Nanobody design against a C-terminal surface of phosphoglycerate mutase

A single tyrosine supplies the only aromatic ring in the site studied here on phosphoglycerate mutase, an enzyme of glycolysis. Around it lie proline-containing loops, scattered charged residues and an alanine-rich helix near the C-terminus. All structures and changes in binding described below came from computation, and none was observed experimentally.

Target sequence: MPKLVLVRHGQSEWNEKNLFTGWVDVRLSETGQKEAKRAGELLKEAGINVDVLHTSKLSRAIQTANIALDAADQLYVPVKRSWRLNERHYGALQGKDKAQTLEAYGQEKFQIWRRSFDVPPPKIDPKDEYSQVGDRRYADVDPAVVPLTESLALVIDRLLPYWQDEIAGDLLAGKVVLIAAHGNSLRALVKHLDNISDEDIAGLNIPTGIPLVYELDENLKPTKPSYYLDPEAAAAGAAAVAAQGQKK

Starting nanobody: QVQLQESGGGSVQAGGSLKLSCAASGRSFSLYSIGWFRQAPGQDREFVATIFRFGVPVYADSVKGRFTISRDNAKNTGYLQMNSLKPEDTAVYYCAATFLLIYGVDAPYKYWGQGTQVTVSS

Computed backbone of the complex, before any changes:
Amino acid sequence: MPKLVLVRHGQSEWNEKNLFTGWVDVRLSETGQKEAKRAGELLKEAGINVDVLHTSKLSRAIQTANIALDAADQLYVPVKRSWRLNERHYGALQGKDKAQTLEAYGQEKFQIWRRSFDVPPPKIDPKDEYSQVGDRRYADVDPAVVPLTESLALVIDRLLPYWQDEIAGDLLAGKVVLIAAHGNSLRALVKHLDNISDEDIAGLNIPTGIPLVYELDENLKPTKPSYYLDPEAAAAGAAAVAAQGQKK
Amino acid sequence: QVQLQESGGGSVQAGGSLKLSCAASGRSFSLYSIGWFRQAPGQDREFVATIFRFGVPVYADSVKGRFTISRDNAKNTGYLQMNSLKPEDTAVYYCAATFLLIYGVDAPYKYWGQGTQVTVSS
Repeated sequence: MPKLVLVRHGQSEWNEKNLFTGWVDVRLSETGQKEAKRAGELLKEAGINVDVLHTSKLSRAIQTANIALDAADQLYVPVKRSWRLNERHYGALQGKDKAQTLEAYGQEKFQIWRRSFDVPPPKIDPKDEYSQVGDRRYADVDPAVVPLTESLALVIDRLLPYWQDEIAGDLLAGKVVLIAAHGNSLRALVKHLDNISDEDIAGLNIPTGIPLVYELDENLKPTKPSYYLDPEAAAAGAAAVAAQGQKK
Repeated sequence: QVQLQESGGGSVQAGGSLKLSCAASGRSFSLYSIGWFRQAPGQDREFVATIFRFGVPVYADSVKGRFTISRDNAKNTGYLQMNSLKPEDTAVYYCAATFLLIYGVDAPYKYWGQGTQVTVSS
């Protein structure tokens, strides 16, 4: 039976500072590194032997995967990296303080940009220090598709081809697949796997650093509800995720 | 996308027990967290308990040790076992559902049942 394990990266330096991050390449905080190590310990305790890692082009997801696999004595597993697993691009909001953005634009616009399925934040200036235009990391990507902003709908659109063309192939080959990625990119995948409506997915949250397991049939449909390897930790993290936008 | 209906309410003397059910129709029941709330006449609605989709319960302090929340995904039903009932437990009890990994009166539960009356006499 194909097995898929999802891990949202541990706390980043900019999560700690309550900044919109998106495609800005920041690293894990010390707390995030501890979360990543605990994720690897959980994989080891569960006896999960990973055959292949898929991750994004962003350091915080790569670090999370490397630390987790190292803790599980599986650092050697093959790795595939893709921009298609990157976090949602937050456009002009990248680098902005979340509390100050709420104050400056008001509750209605702030919530639309954070929770709307199909309304992206304002586009970033291509010359902004937090723009990815011209970034060598994406040199093999058509410049026309490097985003200046994204809605969740747009994340789904660029993620699903990678699922269909790369991840699904590994699962159908009988591999145990680990995906280390981001809050919005994992929500896109969870939406697909669990057939969640556009309306319902906007509110779904995924805790950092806790492996979420899917057991799939030969059509890559879940055979039972997905489960966390540490359900108590997932429950404890619930309120912390909800409060992040309110910090001053 | 999910519709909720409570049952199992009624009258009982203090110290007694009741078991409430929250029957869900629609797809994706196993993806929701199920919460129980109650509201007495003239009072604000208060949080009673929640059970996350992965089975971890959370209880309000006022009911810890007396109430047990559970779920049966095969039957699309959540349950609230209420033991050692007190007159102050008298209220209309509502079940609610959310995709959010959050709980309590401040959580935005999207789907609500119509409520079932529980009356505890002294």

Residues were numbered sequentially along each chain, not by an antibody scheme. In the starting model, the nanobody's CDR1 lay against target Asp194, Ile196 and Pro225. CDR2 covered Ser226, the tyrosine (Tyr228) and the helix from Pro231 to Ala238, while CDR3 reached Glu199, Asp200, Gly203 and Asn205. Each step edited the nanobody and was compared with the reference, the best design up to that point.

Step 1. Phe52Leu, in CDR2, was predicted to bind much worse than the starting design. Phe52 had rested on target Ala235 and Ala238, and with leucine the complex could not be modelled with confidence. Alanines present a low, nonpolar surface, which a broad ring probably covered better than a smaller, branched side chain. The edit was discarded.

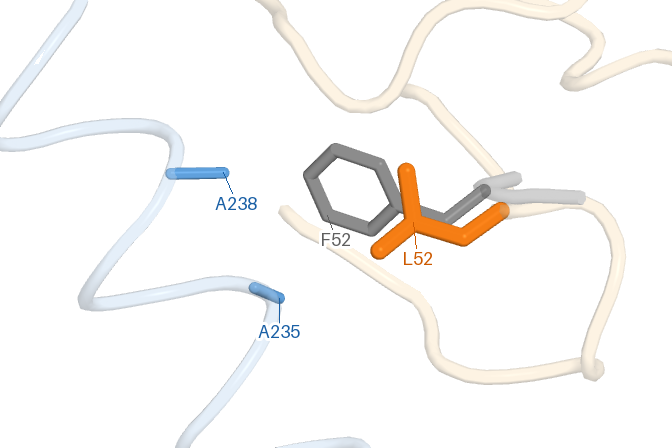
Phe52Leu beside target Ala235 and Ala238, with the old side chain in gray, the new one in orange and target residues in blue. These views use one predicted model apiece and draw its polar contacts as dashes; a bond that most other predictions lack is treated as absent in the text.

Step 2. Leu101Phe, in CDR3, was computed to be unfavorable and was not kept. Leu101 had touched target Pro207 and Ala238 while its backbone formed a hydrogen bond to Asn205. The variant had no reliable pose, but a rigid ring may have been hard to accommodate without displacing that backbone.

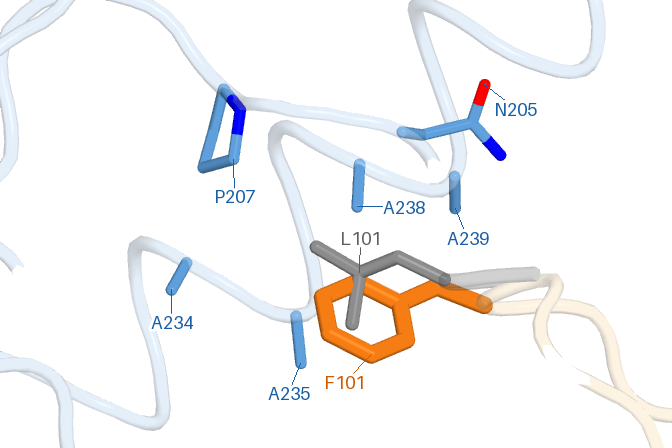
Leu101Phe with target Asn205, Pro207 and Ala238 among the surrounding residues.

Step 3. Leu101Trp was a poorer predicted binder than the reference. The indole is larger still, and no dependable arrangement replaced the leucine's contacts with target Asn205, Pro207 and Ala238. The two aromatic variants together suggested that space here was limited, and leucine stayed.

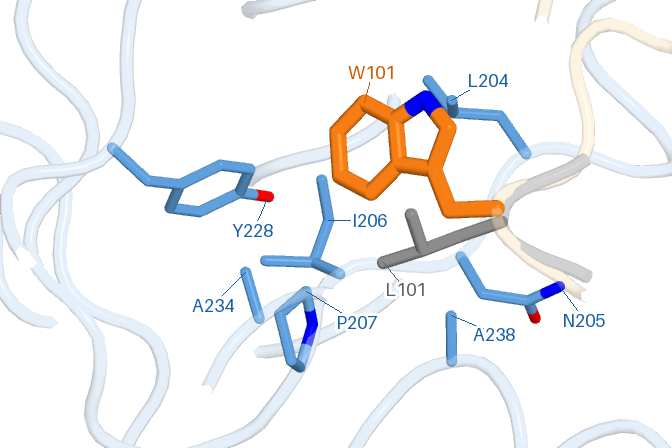
Leu101Trp near target Asn205, Pro207, Tyr228 and Ala238.

Step 4. Ser28His, in CDR1, was predicted to weaken binding. The serine had made no consistent contact with the target, and the histidine variant's placement was uncertain, so contacts did not explain the loss. The starting design remained the reference.

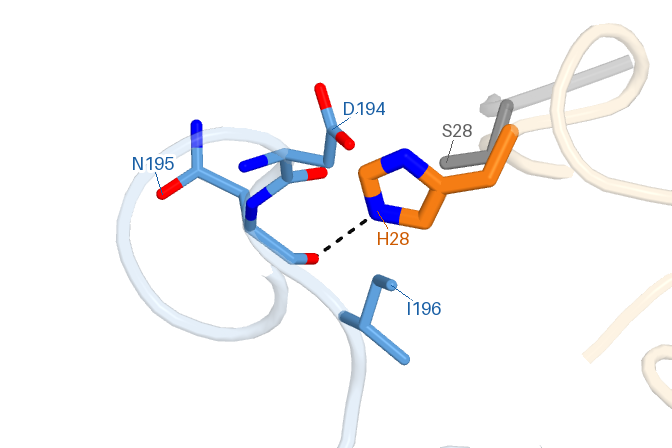
Ser28His near target Asp194, Asn195 and Ile196.

Step 5. Arg53Tyr in CDR2 and Lys110Arg in CDR3 were together predicted to strengthen binding. Like the arginine it replaced, Tyr53 formed hydrogen bonds to target Ser226, including its backbone, but it also lay against Pro225 and Ser226. Aromatic rings often sit well on proline. Arg110 kept the lysine's salt bridge to target Asp200 and still touched Glu199, though without a salt bridge there. The pose shifted as well: nanobody Leu31 replaced Ser30 against Pro225, and Leu100 left Gly203. Neither edit could be credited alone, and both entered the reference.

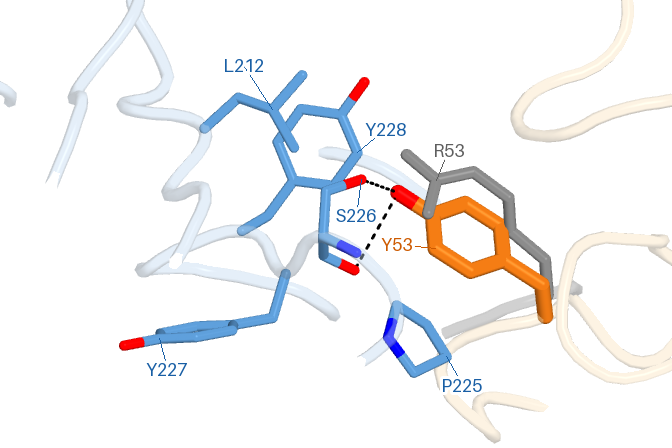
Arg53Tyr beside the target stretch from Pro225 to Tyr228.

Step 6. With Phe54Asp, in CDR2, the nanobody was predicted to bind far worse. Phe54 had nestled among target Tyr228, Pro231, Ala234 and Ala235, whereas the aspartate variant gave no trustworthy complex. A short, charged side chain would cover little of this largely nonpolar patch and be costly to strip of water. Phenylalanine was retained.

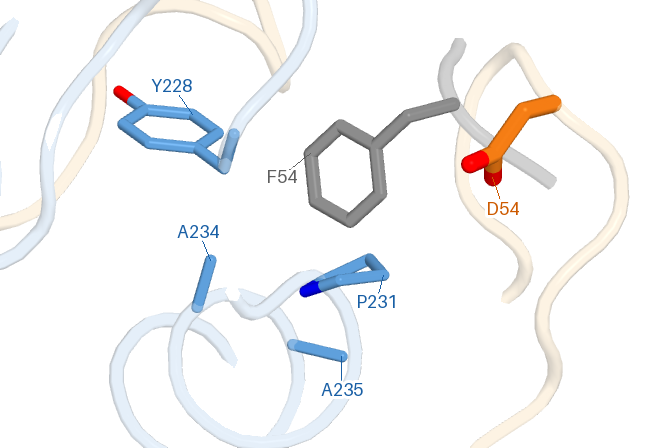
Phe54Asp among target Tyr228, Pro231, Ala234 and Ala235.

Step 7. Tyr103Arg, in CDR3, left predicted binding essentially unchanged. Tyr103 had lain on target Gly203 and Leu204. Arg103 touched Asn205 and made a main-chain hydrogen bond with Gly203, but brought its positive charge close to target Arg114 and Arg115. Repulsion may have offset the new bond, and the reference kept its tyrosine.

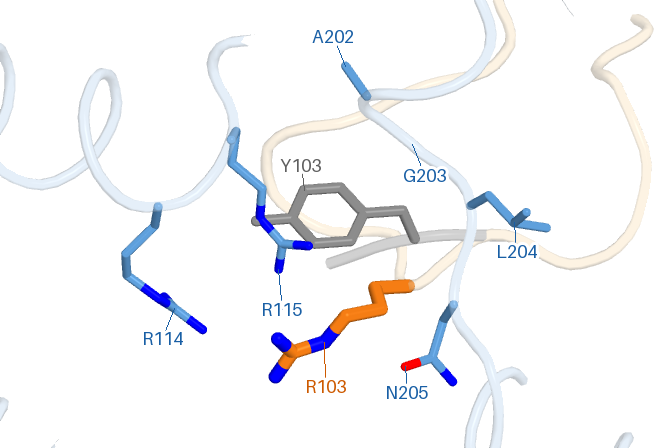
Tyr103Arg near target Arg114, Arg115, Gly203 and Asn205.

Step 8. The CDR3 pair Leu100Phe and Ile102Phe made a poorer predicted binder. Position 100 touched target Leu204 with either side chain, while position 102 moved from Ala238 to Gly203. Elsewhere, nanobody Phe47 gained contact with target Ala243, and Leu101 with Ala234. The added bulk may have disturbed the loop's fit, but the contacts showed no clear cause and neither edit was tested alone. Both were dropped.

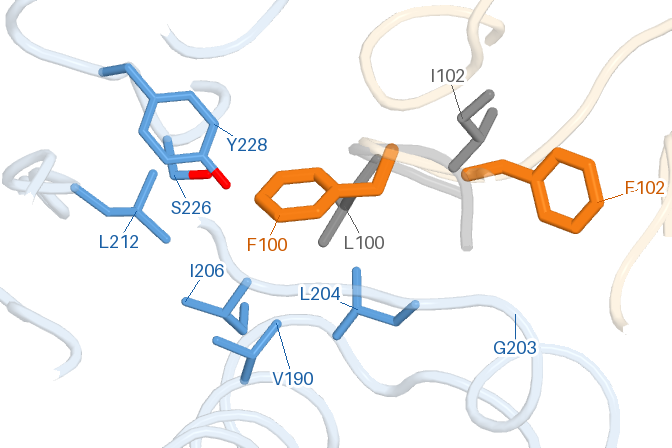
Leu100Phe and Ile102Phe with target Gly203, Leu204 and neighboring residues.

Step 9. Phe54Leu was computed to be strongly unfavorable and was rejected. No reliable pose remained in place of the ring's contacts with target Tyr228, Pro231, Ala234 and Ala235. Since leucine is also nonpolar, the patch appeared to need the size or flat shape of phenylalanine as well as its hydrophobicity.

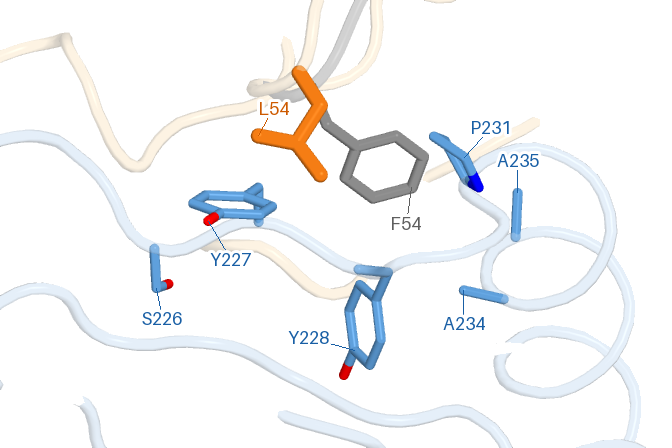
Phe54Leu near target Tyr228, Pro231, Ala234 and Ala235.

Step 10. Phe54Tyr was predicted to weaken binding greatly. Although the ring was preserved, the variant could not be placed confidently on the patch between target Tyr228 and Ala235. The hydroxyl may have lacked room or a hydrogen-bonding partner. Taken with aspartate and leucine, this suggested a close fit to phenylalanine, which stayed.

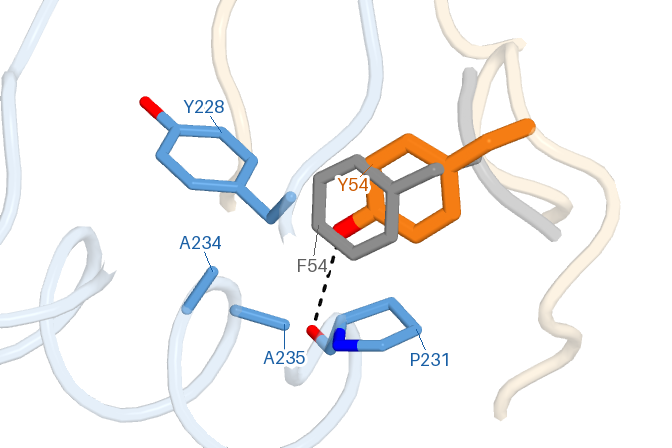
Phe54Tyr with target Tyr228, Pro231, Ala234 and Ala235.

Step 11. Combining Phe54Tyr with Asp106Asn, in CDR3, gave a much poorer predicted binder. Besides altering the ring next to target Tyr228, this removed the charge with which Asp106 had formed a salt bridge to target Arg115, and the pose was again uncertain. Phe54Tyr had been very unfavorable in the predictions by itself, so the effect of Asp106Asn could not be judged. Neither was carried forward.

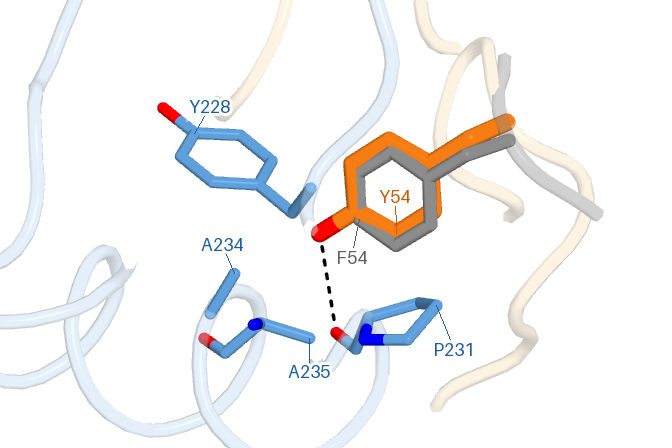
Phe54Tyr, one of the paired edits, beside target Tyr228, Pro231, Ala234 and Ala235.

Step 12. Ala107Glu, in CDR3, was computed to be favorable and joined the reference. The alanine had only grazed target Arg115 and Gly203, and the glutamate merely brushed Gln246, with no salt bridge. New contacts appeared elsewhere, as nanobody Phe52 met target Ala242 and the framework residues Phe37 and Phe47 met Gly245 and Ala243, respectively. The benefit may therefore have been indirect, arising from a closer seating of the target's C-terminal end.

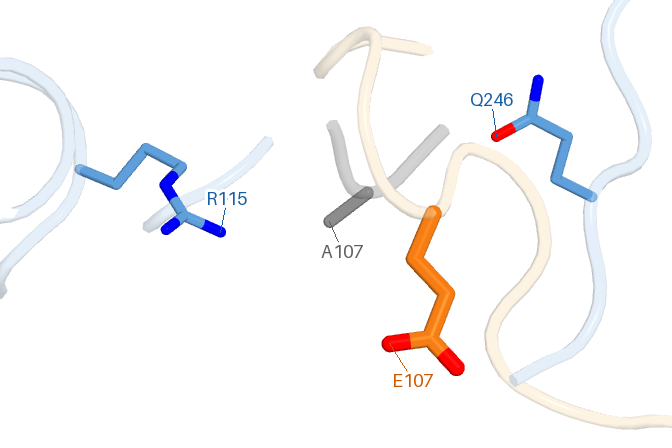
Ala107Glu with target Arg115 and Gln246.

Step 13. Tyr103Phe was predicted to bind better and was adopted. In the current reference, Tyr103 lay on target Asn205. Phe103 instead contacted Val241 and Ala242 and made a main-chain hydrogen bond with Gly203. Nanobody Leu101 also regained its backbone hydrogen bond to Asn205, and framework Arg45 formed one to the backbone of target Gly245. Arginine at position 103 had bonded to Gly203 without a predicted gain, so the advantage plausibly came from a wholly nonpolar ring settling on the helix.

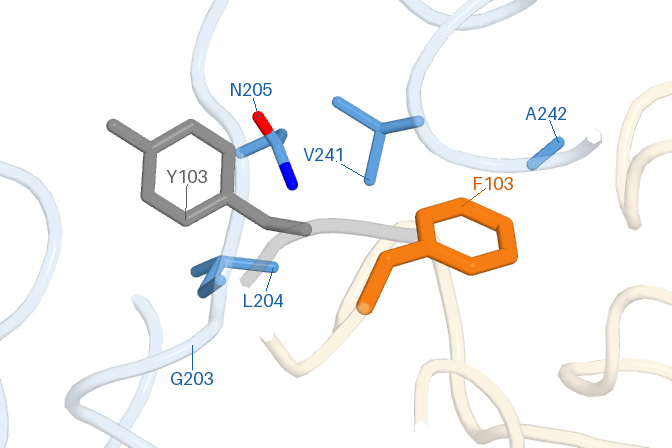
Tyr103Phe among target Gly203, Leu204, Asn205, Val241 and Ala242.

Step 14. Leu31Tyr, in CDR1, produced a better predicted binder and became the reference. Leu31 had touched target Pro225, and the longer tyrosine reached Lys224 as well, probably because its ring could cover both the proline and the lysine's aliphatic stem. Nanobody Tyr53 recovered its contact with Pro225 and its hydrogen bond to the Ser226 backbone, which had lapsed in the intervening models. Meanwhile, nanobody Pro108 lost contact with target Gly245, and Arg110 lost an intermittent salt bridge to Glu199.

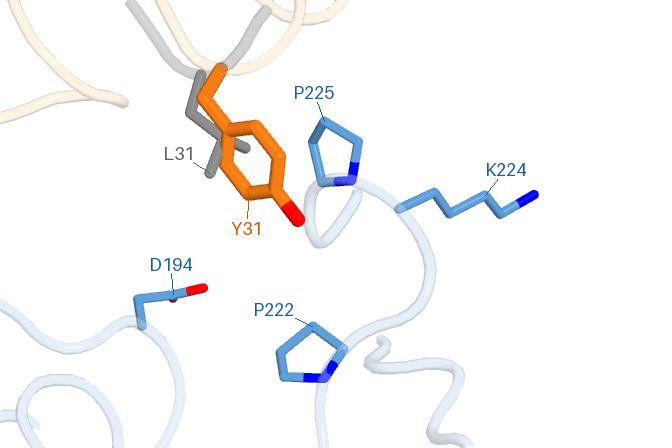
Leu31Tyr near target Asp194, Pro222, Lys224 and Pro225.

The best design overall carried Leu31Tyr, Arg53Tyr, Tyr103Phe, Ala107Glu and Lys110Arg. It was predicted to bind far better than the starting nanobody, and its interface was modelled with confidence.

Final nanobody: QVQLQESGGGSVQAGGSLKLSCAASGRSFSYYSIGWFRQAPGQDREFVATIFYFGVPVYADSVKGRFTISRDNAKNTGYLQMNSLKPEDTAVYYCAATFLLIFGVDEPYRYWGQGTQVTVSS

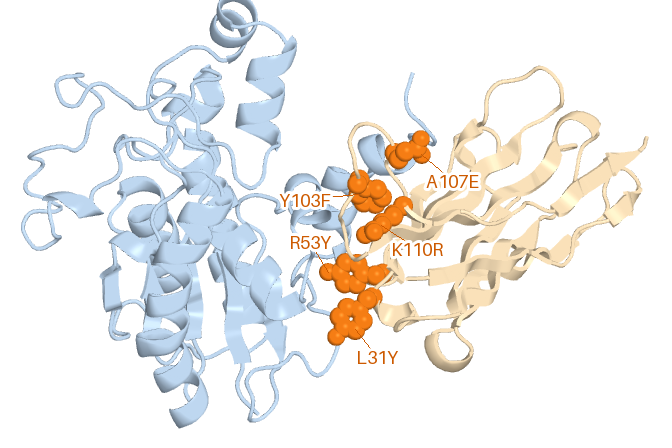
The whole final complex, with the target in pale blue, the nanobody in pale orange and the side chains that differ from the start as orange spheres.

The predictions favored a binder that laid aromatic rings on the target's low, nonpolar surfaces. Phe54 was needed against target Tyr228, Pro231, Ala234 and Ala235, with Phe52 and Phe103 covering the helix from Ala235 to Ala242. Tyrosines at nanobody positions 31 and 53 suited the target's Lys224 to Ser226 stretch, although Tyr53 was only tested alongside Arg110. In CDR3, the models favored leucine at 101, backbone hydrogen bonds to target Gly203 and Asn205, and glutamate at 107, and they retained a positive side chain at 110 facing target Asp200. The changes to avoid, by these predictions, were leucine at 52, any of the replacements tried at 54, large rings at 101, paired phenylalanines at 100 and 102, and histidine at 28.